The target is the sporulation protein YqfC from Cellulosilyticum, and the sequence used here may be just one domain of it.

Target sequence: MIKPNKKNKLAKINLREQVAKGLDIPTEVMSNVPVIKLSGNKEISIENFISLVEYTPQKVRLNTRCGLLIIDGVALEAKSMTAERMLIKGTILQVAFAI

The binder is a nanobody (VHH) that starts from this sequence: QVQLVESGGGLVQAGDSLRLSCAASGRTDGTLAAGWFRQALGKEREFVAVILLFIDRTYYTDSVKGRFTISRDNAKNTVYLQMNSLKPEDTAVYYCARAEGVSARRLFSVEGYDYWGQGTQVTVSS

The predicted pose of the binder on its target:
């Protein structure tokens, strides 16, 4: 959590931190199940993931409430990432959860 | 298994510029974010800047916006902090950090980072 100026100690995201407002999301949103949308086999959008843990042109792995989401593909490239949504383009070959 | 070494600190006058470097060695191909933190005497370590290495997106603490720029050179496994228009309140030990995973919730906190350098002193005199 970034302090905006010296007069403001923003609400703690953890007990010792400052803020970036655009990346903070409410805890209840972070606890929701992932929502995955495919546009054909060329684009995948993932909402409500916890964290990105692996990113290569052949494999993207995301921690989610439902386990580790694994996206296998070719020429995978992240086009955007917010605290709640990630958009990946490329050729998607497989989408799976590993527990 | 990632080692980080900061360099480029020193003593300068207000208004001067400095460029810090953070050279990484070891297995750096698994790190997805690189950041700079600083710690002034008697204060807690605070977030300065971060670059998301996979999407080339940057964020800054408010007090340095417009003056500091984080950048990277992937071929050299090096992340830079260009510090322009330095002020005495920028005086601190600067630490670079890298994270294997990226969580939006912890991006600006020390707990979000797995590897740390030993720090380089920046002193800005009036």
């Amino acid at each position: 959590m970034i302090k905006p100026n010296k007069k403001n100690k923003l609400a703690k995201i953890n007990l010792r931190e400052q803020v970036a407002k655009g990346l903070d999301i409410p805890t209840e949103v972070m606890s929701n199940v992932p929502v995955i949308k495919l546009s054909g086999n060329k684009e995948i959008s993932i909402e409500n993931f916890i964290s990105l843990v692996e990113y290569t042109p052949q494999k993207v792995r995301l921690n989610t409430r439902c386990g580790l989401l694994i996206i296998d593909g070719v020429a995978l490239e992240a086009k955007s990432m917010t605290a709640e949504r990630m958009l990946i383009k490329g050729t998607i070959l497989q989408v799976a959860f590993a527990i | 298994q990632v080692q980080l070494v900061e360099s480029g600190g020193g003593l300068v006058q207000a208004g001067d510029s400095l460029r810090l470097s953070c050279a990484a060695s070891g297995r750096t191909d698994g790190t997805l974010a690189a950041g700079w933190f600083r710690q002034a005497l008697g204060k807690e370590r605070e977030f300065v800047a971060v670059i998301l290495l996979f999407i080339d997106r940057t964020y800054y603490t408010d007090s340095v916006k417009g003056r500091f720029t984080i950048s990277r050179d992937n071929a050299k496994n090096t992340v830079y902090l260009q510090m322009n228009s330095l002020k005495p309140e920028d005086t601190a030990v600067y630490y670079c950090a890298r994270a294997e995973g990226v969580s939006a919730r912890r991006l600006f906190s020390v707990e979000g980072y797995d590897y740390w350098g030993q720090g380089t002193q920046v002193t800005v005199s009036s």

The site of interest on the target comprises the strand residues I50 to Y55, A78 to M81 and M86, together with the loop residues T82, A83 and E84. All structures and outcomes here are computed predictions, and none has been tested by experiment.

Each candidate makes replacements in the binder's loops (CDR1, CDR2 and CDR3) and is compared with the baseline, the best design so far. The first baseline is the starting design, which cannot be placed reliably on the target, so its contacts are unknown.

What does F54Y do, adding a hydroxyl to an aromatic ring in the binder's CDR2?

Result: Predicted binding is reduced. The tyrosine variant has no reliable placement either, so contacts cannot explain the loss.

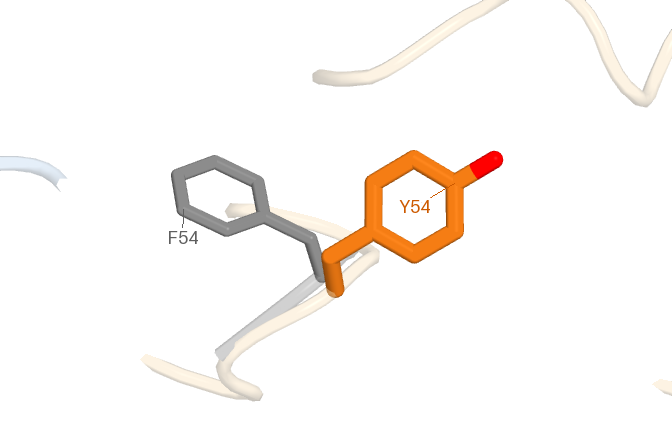
F54Y, with the old binder laid onto the new pose and no target residue near enough to draw; close-ups show old side chains in gray, new ones in orange and target residues in blue. Here and below, any dashes link polar atoms that lie close in one sampled model; the description keeps to bonds found in a majority of the models.

How does L32I/F108H fare, moving a side-chain branch in CDR1 and putting a smaller, more polar ring in CDR3?

Result: The predicted effect is negative. The pose remains uncertain, and either replacement could be responsible.

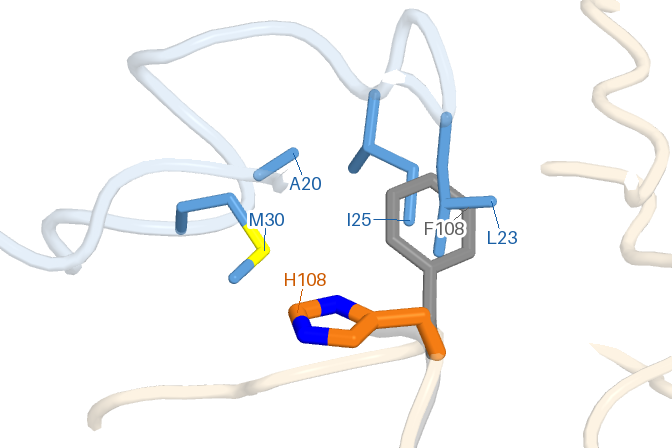
F108H with target A20, L23, I25 and M30, the old binder overlaid on the new pose.

What follows from L32I/S103F, which pairs the same CDR1 isoleucine with a bulky ring in place of a small CDR3 serine?

Result: This pair reduces predicted binding. There is no dependable structure to show whether the added bulk is at fault.

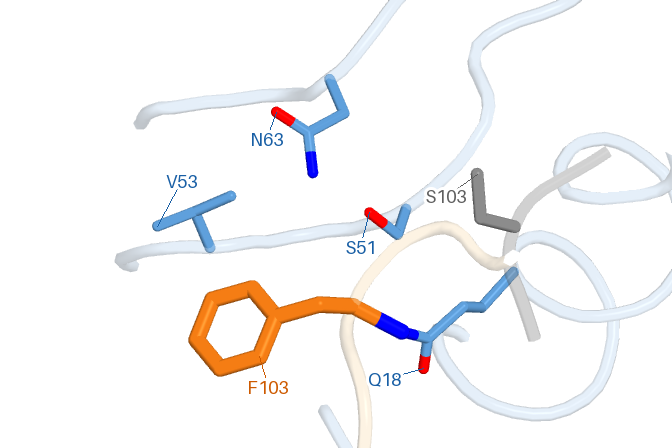
S103F with target Q18, S51, V53 and N63, the old binder overlaid on the new pose.

Does V102I, which enlarges a hydrophobic CDR3 side chain by one carbon, make a difference?

Result: The predicted effect is negative. Valine is preferred to its close relative in this background, though the unsettled pose leaves the reason open.

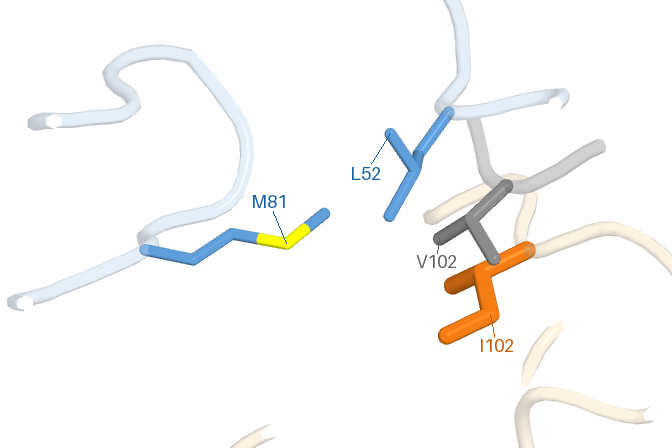
V102I with target L52 and M81.

What happens with L32I/E111M, where the CDR1 change accompanies the exchange of an acidic CDR3 residue for methionine?

Result: Predicted binding is reduced. No trustworthy contacts emerge, and the loss of charge cannot be judged apart from L32I.

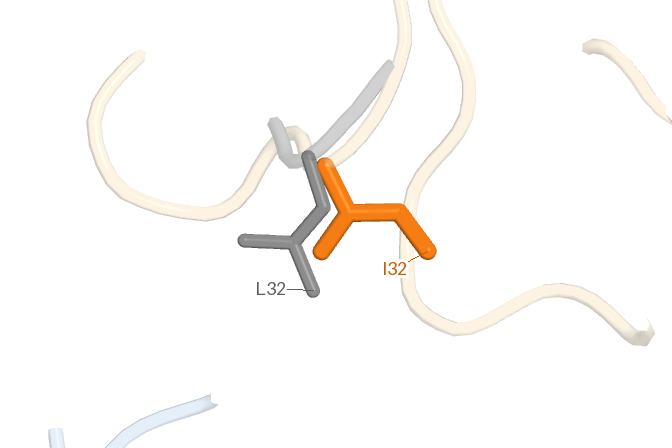
L32I, the old binder overlaid on the new pose, with no target residue close enough to draw.

How does L32I/I55V compare, keeping both positions hydrophobic while shortening the one in CDR2?

Result: The predicted effect is negative, with the placement still in doubt. Every pair containing L32I has lost ground, which casts suspicion on it, but it has not been tried alone.

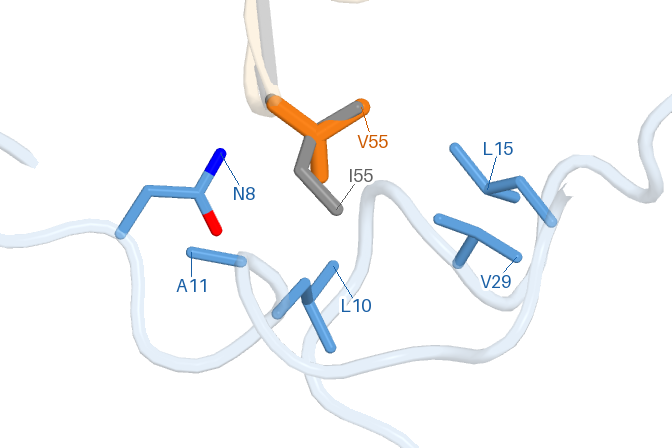
I55V with target N8, L10, A11, L15 and V29, the old binder overlaid on the new pose.

What is the effect of S103T, which keeps the CDR3 hydroxyl and adds a methyl group beside it?

Result: Threonine reduces predicted binding. Branching next to the backbone might restrict the loop, but no firm pose supports that inference.

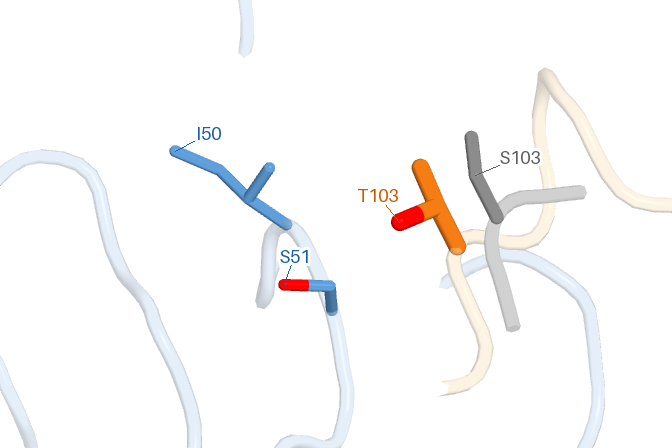
S103T with target I50 and S51.

What does L32I/F108R do, combining the CDR1 isoleucine with a positive charge in place of the CDR3 ring?

Result: Predicted binding is reduced. The binder still lacks a settled position, and the arginine cannot be blamed separately.

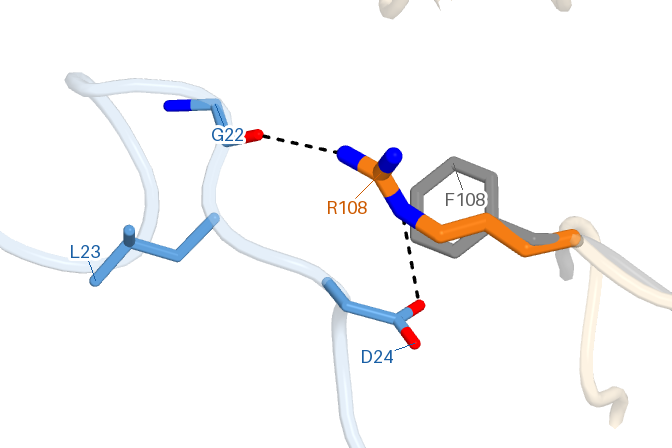
F108R with target G22, L23 and D24, the old binder overlaid on the new pose.

How does the binder respond to Y59L, which trades a CDR2 tyrosine for a smaller aliphatic residue?

Result: Predicted binding is essentially unchanged, and the replacement is not kept. With both poses uncertain, this says little about the tyrosine's role.

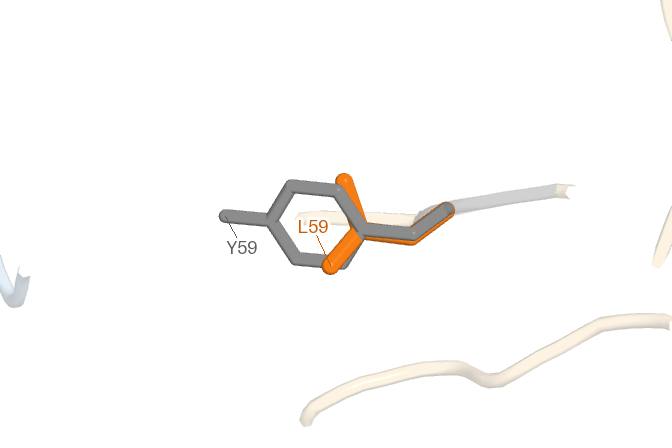
Y59L, the old binder overlaid on the new pose, with no target residue in drawing range.

What comes of L32S/S103D, making the CDR1 position small and polar and the CDR3 position acidic?

Result: The predicted effect is negative. Either the lost hydrophobic surface or the new charge could matter, and there are no reliable contacts to decide between them.

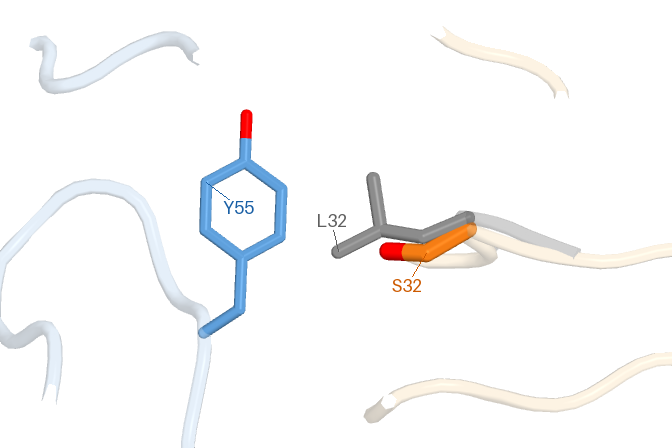
L32S with target Y55, the old binder overlaid on the new pose.

How does V102N/A104T fare, giving polar groups to two nonpolar CDR3 positions?

Result: Together they reduce predicted binding. The pose stays unresolved and offers no explanation.

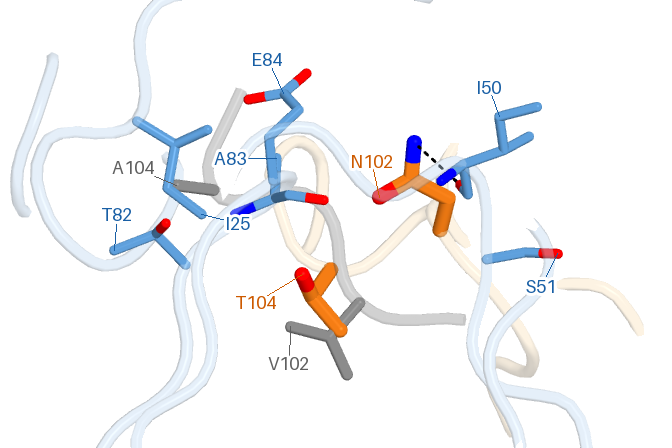
V102N/A104T with target I25, I50, S51, T82, A83 and E84, the old binder overlaid on the new pose.

What does F108Y do, retaining the CDR3 ring and adding a hydroxyl?

Result: Predicted binding stays about the same, again without a dependable pose. The starting design remains the baseline.

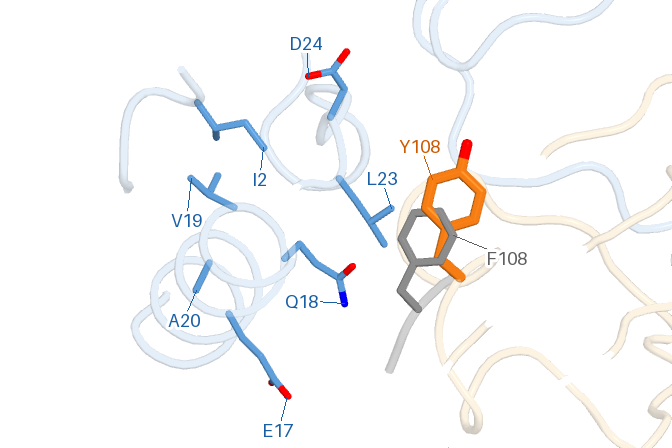
F108Y with target I2, E17, Q18, V19, A20, L23 and D24.

What happens with S103N/F108S, which gives one CDR3 position an amide and cuts the other from a ring down to serine?

Result: Predicted binding is improved, and this candidate becomes the baseline. The binder now has a pose clear enough to read: its N103 brushes target E28, I50 and S51, while its S108 makes no consistent contact.

Such light contacts hardly explain the gain. The pair may help CDR3 adopt a shape that fits the site, but neither replacement is tested alone, so neither can take the credit.

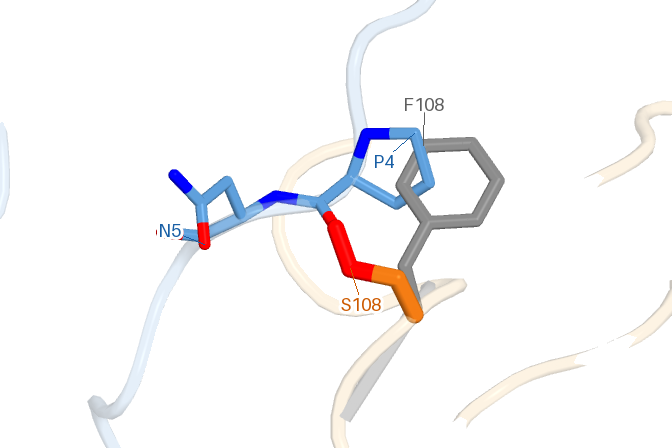
F108S with target P4 and N5, the old binder overlaid on the new pose.

What is the effect of G101S, which adds a side chain to a CDR3 glycine that only grazes target L52 and V53?

Result: The modelled interface improves, and G101S is carried forward. Binder S101 rests against target V53. The pose also shifts, bringing binder L32 against target V53 and binder F54 against target M86.

Serine offers a little more surface than glycine and allows fewer backbone conformations. It may therefore both fill space beside the valine and steady the loop, helping the other CDRs reach hydrophobic parts of the target.

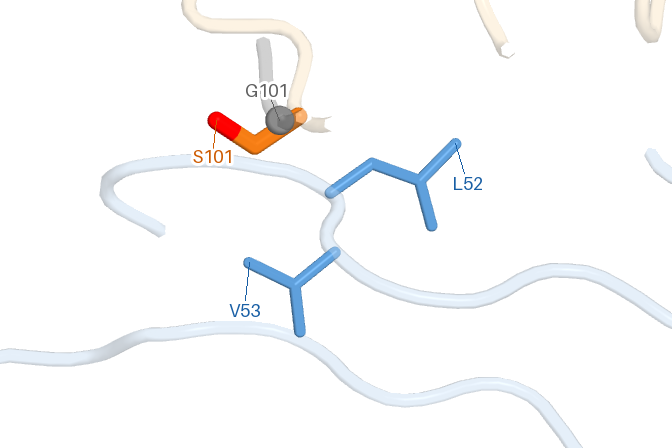
G101S with target L52 and V53.

How does A104M fare, lengthening a CDR3 alanine that sits against target A83?

Result: The predicted effect is positive, and A104M joins the baseline. With another shift in pose, binder M104 lies along target M81 and T82 as well as A83. Methionine is long, flexible and nonpolar, so it probably covers surface that alanine cannot reach, where the target's strand runs into the loop.

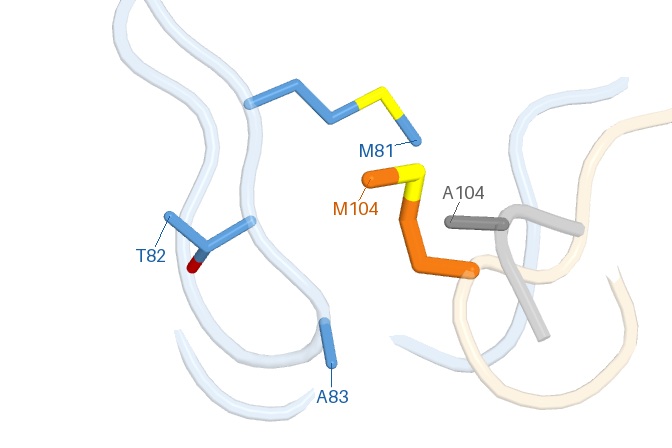
A104M with target M81, T82 and A83.

What does D29S do, removing a negative charge from a CDR1 position that has no persistent contact with the target?

Result: Predicted binding is effectively unchanged, so the baseline keeps D29. The serine finds no steady partner either, which suggests that this position contributes little to the interface.

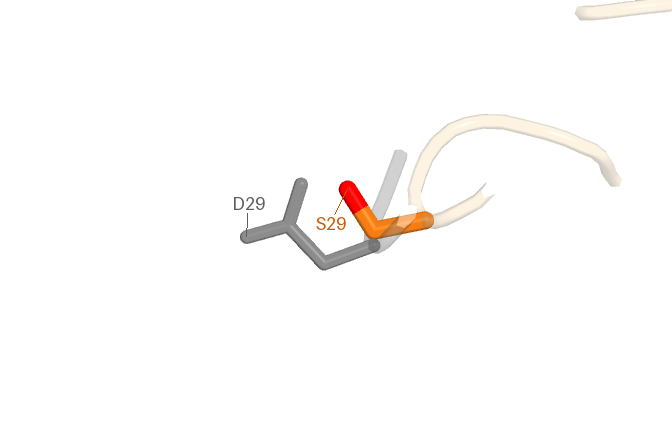
D29S, with no target residue near enough to draw.

What follows from I55L/R57K in CDR2, where binder I55 lies against target A78 and S80 and binder R57 just reaches target M81?

Result: The modelled interface improves, and both replacements enter the baseline. The pose shifts, and binder L55 keeps the contacts with target A78 and S80 while adding K79 and M81. Binder K57 has no lasting contact.

Leucine branches farther from the backbone than isoleucine, which may let it lie more fully along this strand. The replacements come together, however, so losing the arginine could also contribute.

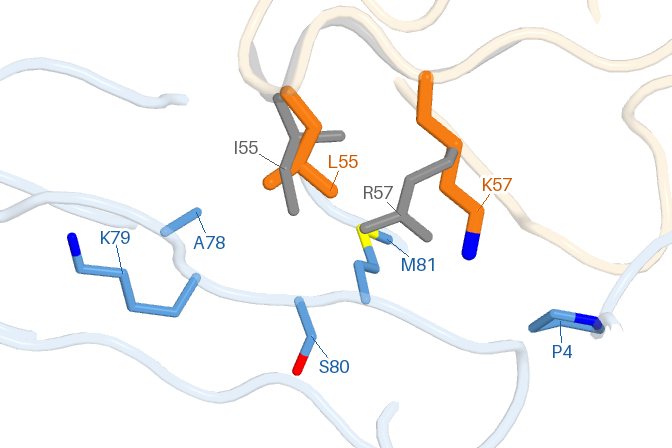
I55L/R57K with target P4, A78, K79, S80 and M81, the old binder overlaid on the new pose.

What happens with L32P/V102T, given that binder L32 in CDR1 presses against target L52 and V53, while binder V102 in CDR3 meets target M81 and forms a backbone-to-backbone hydrogen bond with target L52?

Result: Predicted binding is sharply reduced, and the binder can no longer be placed with confidence. The baseline stands.

Proline removes much of leucine's hydrophobic reach and constrains the backbone. Threonine resembles valine in shape and could in principle keep the backbone bond, but it would bring a hydroxyl toward the nonpolar target M81. Either change, or both, may disrupt the centre of the interface.

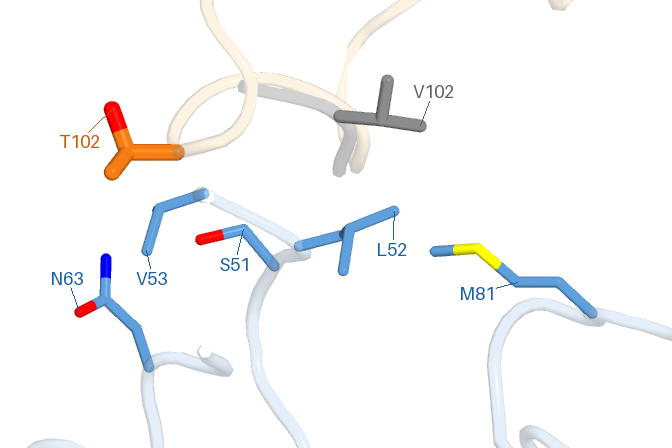
V102T with target S51, L52, V53, N63 and M81, the variant overlaid on the earlier design's pose.

The best design overall carries I55L/R57K/G101S/S103N/A104M/F108S. Its predicted binding is greatly improved over the start, and its interface is modelled with confidence.

Final sequence: QVQLVESGGGLVQAGDSLRLSCAASGRTDGTLAAGWFRQALGKEREFVAVILLFLDKTYYTDSVKGRFTISRDNAKNTVYLQMNSLKPEDTAVYYCARAESVNMRRLSSVEGYDYWGQGTQVTVSS

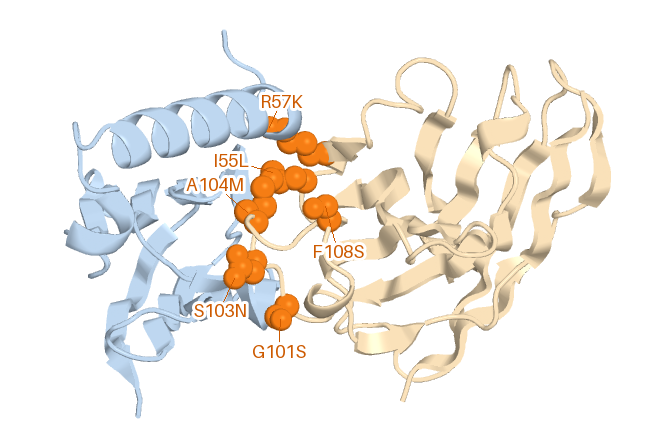
The whole final complex, with the target in pale blue, the binder in pale orange and the side chains that differ from the start as orange spheres.

The predictions favor a binder that lays mostly hydrophobic side chains over two stretches of the target, L52 to Y55 and A78 to A83. From CDR1, binder L32 covers target L52 and V53. From CDR2, the aromatic F54 meets target L52, Y55 and M81, and the aliphatic L55 runs along target A78 to M81.

In CDR3, the predictions favor serine over glycine at 101, against target V53, and methionine over alanine at 104, across target M81 to A83. Between them, a compact valine at 102 touches target M81 while its backbone pairs with that of target L52. Binder R105 adds a salt bridge to target E84, and it both rests on target A83 and hydrogen bonds to its backbone. A positive charge looks well suited there, although that position is never varied. Binder N103 with S108 is favored as a pair, despite making little direct contact.

The predictions argue against F54Y, V102I and S103T, each unfavorable alone, though only tested before the pose was clear. Every candidate that replaces binder L32 or makes position 102 polar also fares worse, always with a second replacement present. The modelled interface is therefore best served by keeping L32, F54 and V102, and above all by avoiding the combination L32P/V102T.